Our target is a DUF2288 domain-containing protein.

Here is its sequence: MTIRTDKENTVSLTDKLNLETARIHWREIERFFAAGKAIFVAPSLDLIAVATVLHEDNAAQLRTWMETSQVNAVTDDQAKEFAETDAELWALVLAPWVLVQPATPA

And here is the starting minibinder: QSVLELFEAAHRAETAEERLRYLREILERYRENRGDYIGSFVLFNAIRYLKALIREDPEAAEEYRELFREIREALQ

Predicted starting complex, target first:
Amino acid sequence: MTIRTDKENTVSLTDKLNLETARIHWREIERFFAAGKAIFVAPSLDLIAVATVLHEDNAAQLRTWMETSQVNAVTDDQAKEFAETDAELWALVLAPWVLVQPATPA
Amino acid sequence: QSVLELFEAAHRAETAEERLRYLREILERYRENRGDYIGSFVLFNAIRYLKALIREDPEAAEEYRELFREIREALQ
């Protein structure tokens, strides 16, 4: 039997990340932003896919998203807006990072 | 060791000296390639990390402030 480490890791990681995604308010996230751990993920992206690319250190994909402002550090202006509205965000921990994505109304 | 892994190592560091070494390495790599989006991304997060460290570790605060200023200058 051939060992498929890449395929096996992708499936296992994806399942773990799905189980650890939470919908929370900015006030719960703010401490991670203040510690330089918060990553903004655009609503158009799949949060799990971004976390996977980050985990795998896929530099080419990360640079593409960063160049188009789809993934970036949460800015002071963004944090201020989130705080003023007590925004509700999808949050996913991938230590040391916390990925945050604006939640879409159901 | 990528810049993302260096930032992770800085968070796991047990001493300010070790933490500063990792953060300075990230800065030095960025100075060598200022067009690197991953480098600038990590440094933007490091600025906030340093502000927290300055508040939390008074004994090392001046060294953290010095690095904070260097990173801000590099990101201009």

None of these binders has been made or tested, so every structure and outcome is a prediction.

Our first mutant carries E8W, in the binder's first helix, a change predicted to make binding weaker. E8 rests against the target's P96, but with tryptophan the binder cannot be placed reliably. The large ring may not fit, though there are no trustworthy contacts to tell us. The starting design remains the incumbent.

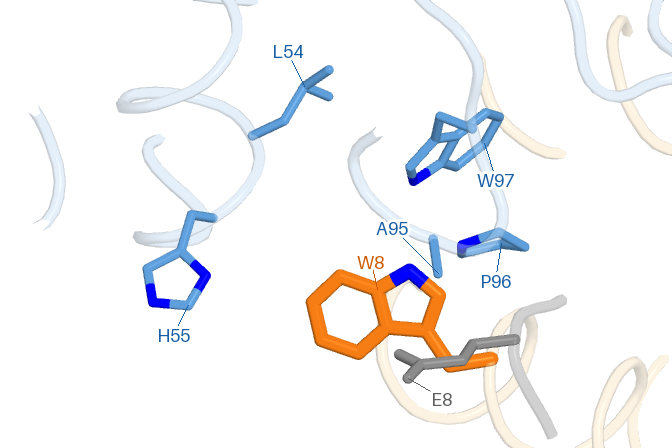
E8W near the target's A95, P96 and W97, with the old side chain gray, the new one orange and target residues blue. In every panel, a dashed line is a polar contact in that particular model; only those that persist from model to model count as bonds in the text.

Next come F41L and A52M, in the third helix. My guess from the prediction is that they strengthen binding greatly. Leucine keeps phenylalanine's contacts with the target's I39, M66, N72 and A73, giving up W97, while methionine settles against the target's A34, which alanine only grazes. Elsewhere, the binder's Y37 gains a hydrogen bond to target E67, and binder E5 no longer sits near the like-charged target D57. Neither change can take sole credit, and we carry both forward.

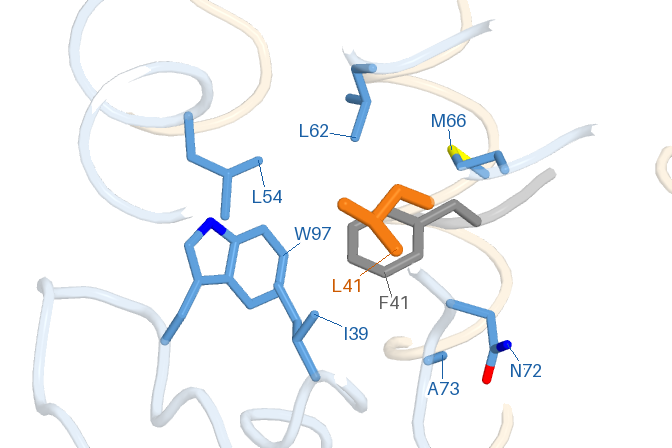
F41L among the target's I39, M66, N72, A73 and W97.

Now take H11W with L41V. On this prediction, the pair would make binding much weaker. Tryptophan touches the target's A35, K37 and P96 but loses histidine's hydrogen bond to the A35 backbone. The shorter valine no longer reaches the target's I39. Either loss could matter, and the incumbent stays.

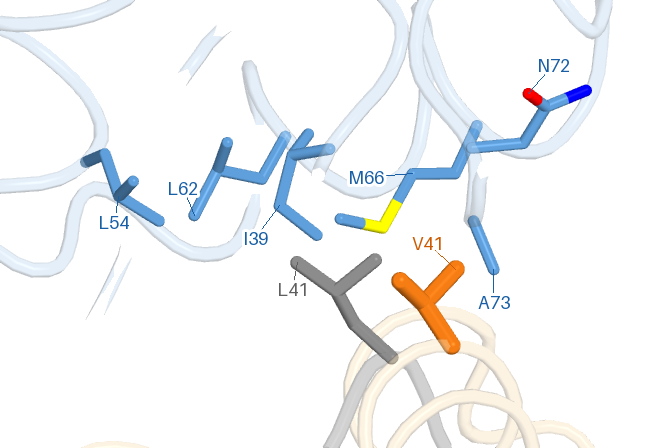
L41V with the target's I39, M66, N72 and A73.

What about H11M alone? It makes predicted binding weaker. Methionine stays against the target's K37 and adds P96, but its side chain makes no hydrogen bond to the A35 backbone. I infer that this polar link is worth more than extra hydrophobic contact, and histidine stays.

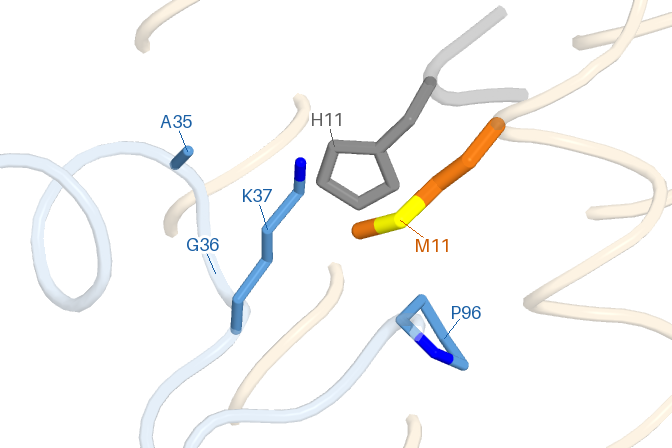
H11M beside the target's A35, K37 and P96.

The next mutant is K51I, in the third helix. My guess is that it weakens binding, as modelled. Lysine forms a salt bridge with the target's D76, whereas the uncharged isoleucine finds no lasting partner. We keep lysine.

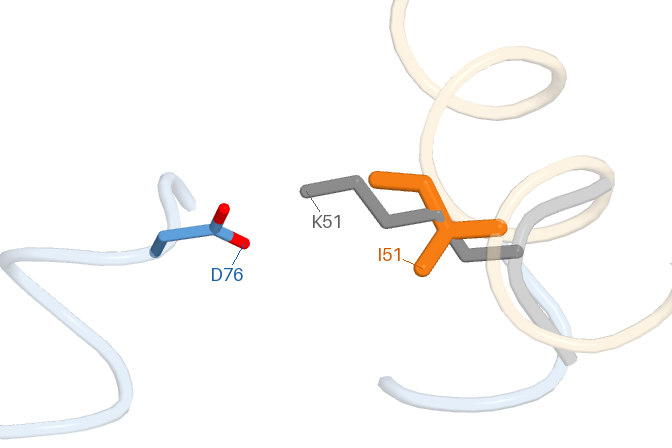
K51I and the target's D76.

On the same helix, consider F44Q. On this prediction, it would make binding much stronger. Phenylalanine only brushes the target's A73, while glutamine lies against it and hydrogen-bonds to its backbone. An amide can satisfy a backbone polar group as a phenyl ring cannot, which plausibly explains the gain. This mutant becomes the incumbent.

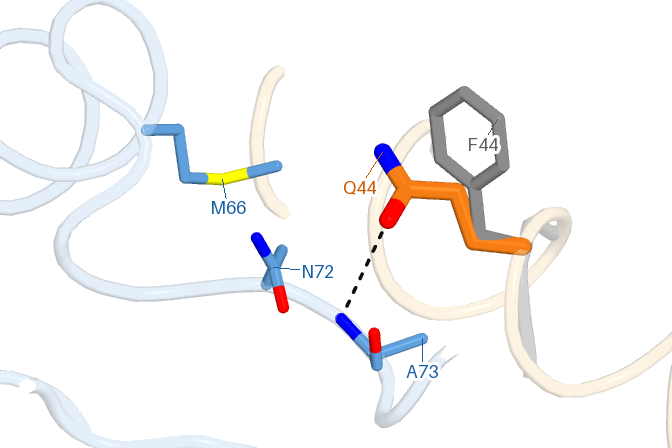
F44Q beside the target's M66, N72 and A73.

Back at position 51, K51Y is expected to make binding much weaker. The salt bridge to the target's D76 disappears, and tyrosine makes no consistent contact in return. Its hydroxyl appears to be no substitute for a positive charge, so the change is dropped.

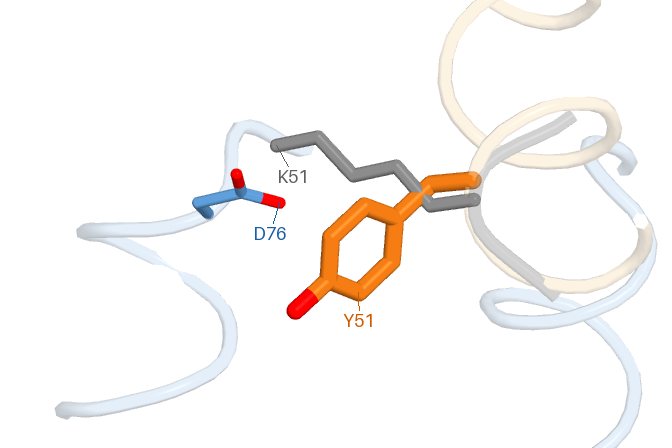
K51Y and the target's D76.

Now we pair V42I with R48L, both in the third helix. My guess from the modelling is that they weaken binding. Position 42 touches the target's W97 either way. R48, however, lies along the target's F33, A34 and G36 and forms a salt bridge with D76, while leucine retains only F33. That makes R48L the likelier cause, though it is not tested alone. Neither change is kept.

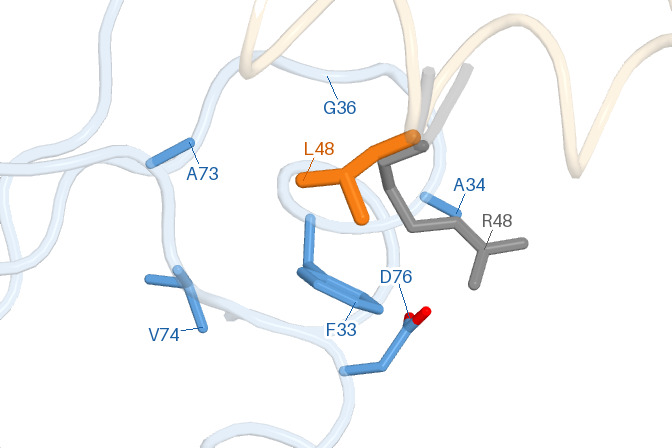
R48L with the target's F33, A34, G36 and D76.

Another mutant combines N45D and R48N. On this prediction, they would make binding much weaker. In the incumbent, N45 nestles against the target's G36, A73 and W97, and R48 pairs with its D76. The mutant has no dependable bound arrangement, so I can only suggest that adding negative charge and removing positive charge is unfavorable near that aspartate. The incumbent stands.

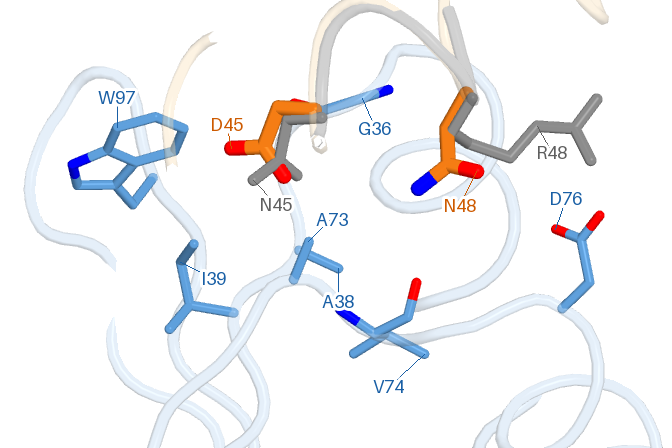
N45D and R48N laid onto the earlier design's pose, with the target's G36, A73, D76 and W97.

Then there is S40R, also in the third helix. My guess, going by the computation, is that it strengthens binding considerably. Serine scarcely reaches the target's M66, while arginine lies against it. No salt bridge appears, so the benefit may come from arginine's long hydrocarbon stem meeting the methionine. R40 joins the incumbent.

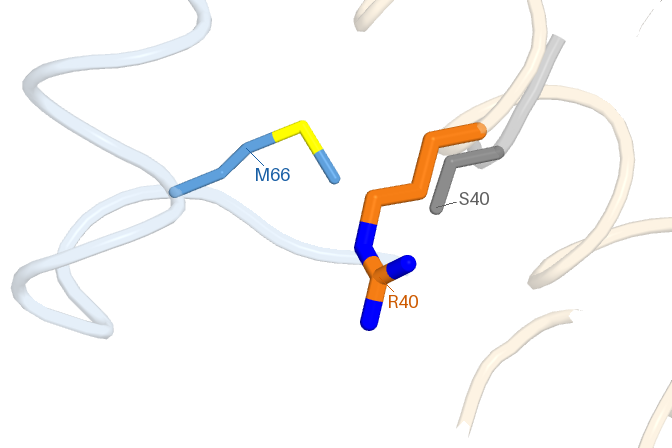
S40R beside the target's M66.

Y37E together with L41W is predicted to make binding much weaker. Y37 covers the target's L62, R63 and M66 and hydrogen-bonds to E67, while L41 sits among the target's I39, L62, M66 and N72. The mutant cannot be positioned with confidence. Glutamate may suit this largely hydrophobic patch poorly, or tryptophan may crowd it. We keep neither.

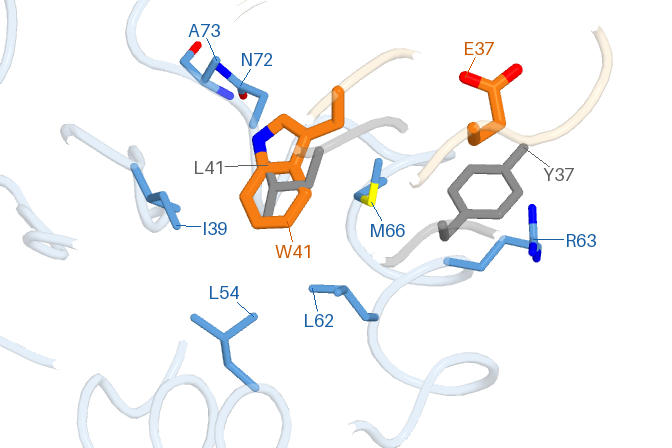
L41W and Y37E with the target's I39, L62, R63 and M66.

How about K51L? My guess is that it weakens predicted binding sharply. Like isoleucine and tyrosine, leucine gives up the salt bridge to the target's D76 and holds on to nothing else. All three replacements point to the charge as what matters, and lysine stays.

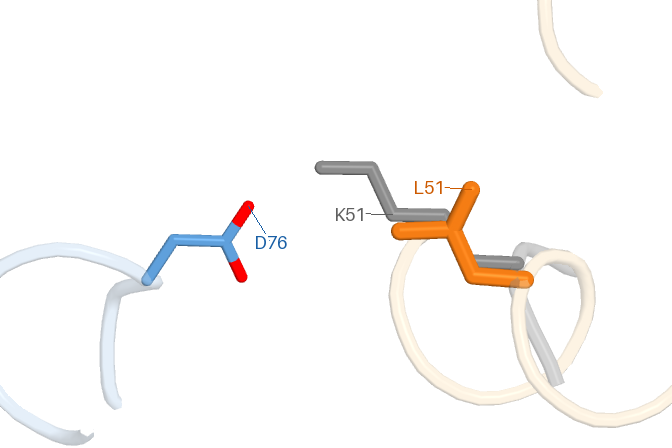
K51L and the target's D76.

Next, H11L comes with M52Y. On this prediction, they would make binding much weaker. Leucine retains the target's K37 but loses the hydrogen bond to its A35 backbone. Tyrosine touches only the target's A34, where methionine also reaches A35. Both changes thus give up A35, and new hydrogen bonds from the binder's N45 apparently do not compensate. The incumbent holds.

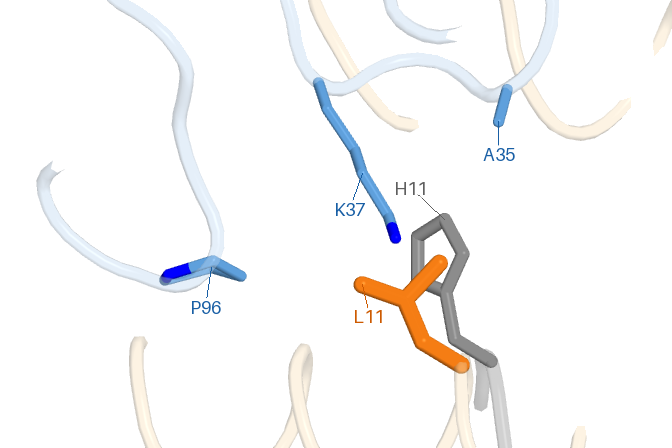
H11L near the target's A35, K37 and P96.

N45L with Y49I, both in the third helix, makes computed binding much weaker. On the target, leucine keeps G36 and A73 and trades W97 for K37 and I39, while position 49 shifts from A35 to G36. The binder's F7 and V42 also lose the target's W97, so uncovering that ring may be the cost. We cannot separate the changes, and both are dropped.

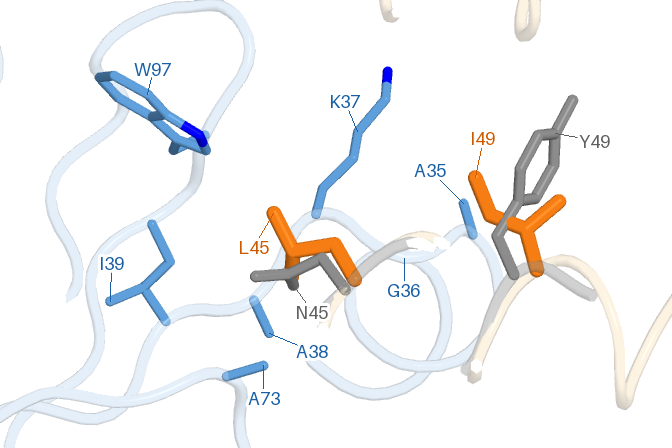
N45L and Y49I with the target's A35, G36, K37, I39 and W97.

Now pair F7L, in the first helix, with N45D. My guess from the prediction is that they weaken binding substantially. F7 leans on the target's G36 and W97, whereas leucine meets P96 instead. Aspartate hydrogen-bonds to the target's W97 and touches K37, but leaves A73. Losing the aromatic ring or partly burying a charge could each be responsible. The incumbent stays.

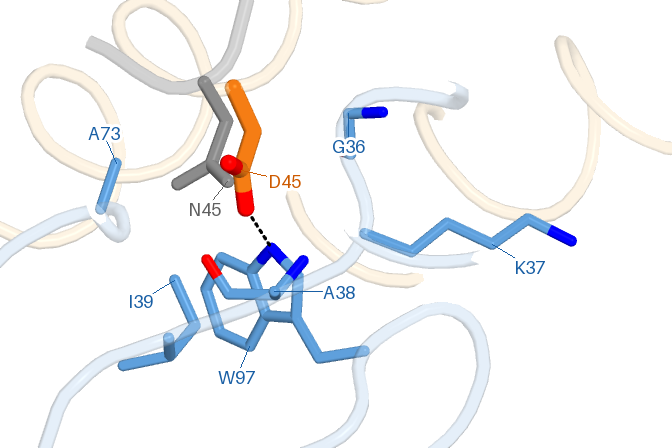
N45D among the target's G36, K37, A73 and W97.

Consider L41I by itself. On this prediction, it would leave binding about the same. Isoleucine matches leucine's size and touches the same target residues, I39, L62, M66 and N72. The binder's Y37 loses its hydrogen bond to target E67, which suggests that bond contributes little. Leucine remains.

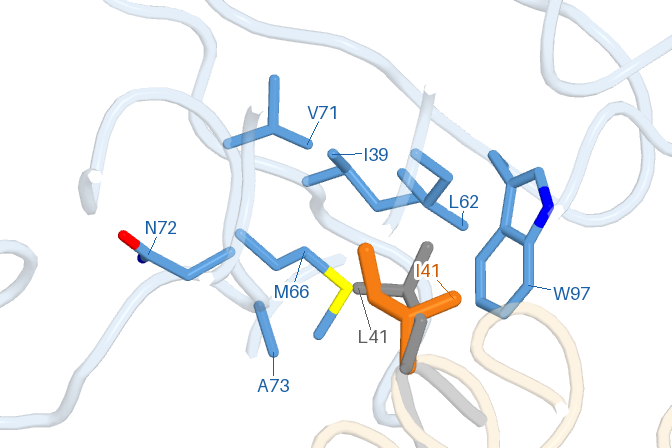
L41I among the target's I39, L62, M66 and N72.

F7R combined with R48G is expected to make binding much weaker. Arginine at position 7 exchanges the target's G36 and W97 for P96. Glycine only skims the target's A34, losing F33, G36 and the D76 salt bridge. The binder's E8 and H11 lose contacts too, so the disruption seems to spread along the first helix. Neither change is kept.

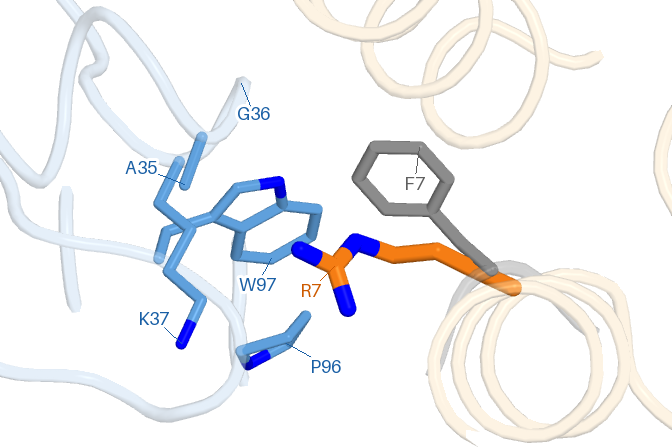
F7R near the target's G36, P96 and W97.

The best design overall carries F41L, A52M, F44Q and S40R, and is predicted to bind far more strongly than the start, with a confidently modelled interface.

Here is its sequence: QSVLELFEAAHRAETAEERLRYLREILERYRENRGDYIGRLVLQNAIRYLKMLIREDPEAAEEYRELFREIREALQ

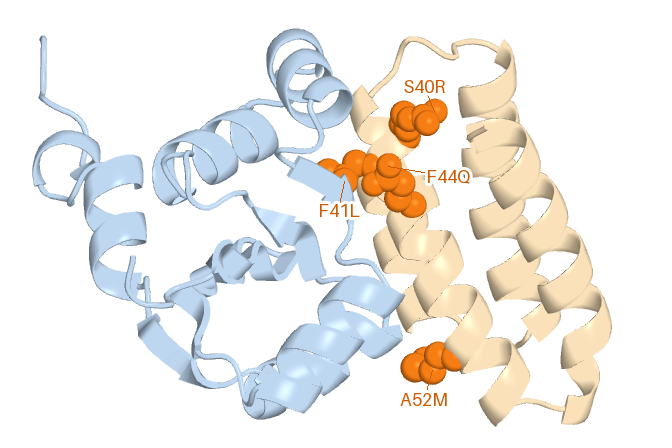
The whole final complex, with the target pale blue, the binder pale orange and side chains that differ from the start as orange spheres.

So what does this target want? The predictions favor an interface carried by the binder's third helix, with support from the first. Around the target's I39, L62 and M66, they favor a medium-sized hydrophobic residue at binder position 41, leucine or isoleucine, flanked by tyrosine at 37 and the long arginine at 40. They favor hydrogen bonds to the target's backbone, from binder Q44 to A73 and from binder H11 to A35, and positive charges at binder positions 48 and 51 facing the target's D76. The binder's aromatic F7 and neutral N45 appear to suit the target's G36 and W97, and binder M52 the target's A34 and A35, although those preferences, like the ones at 37 and 48, rest on paired changes.

The predictions argue against removing the charge at binder position 51, exchanging H11 for a hydrophobic residue, or putting tryptophan at 8. With less certainty, they also argue against valine or large aromatic rings at 41, and against acidic side chains at 37 or 45.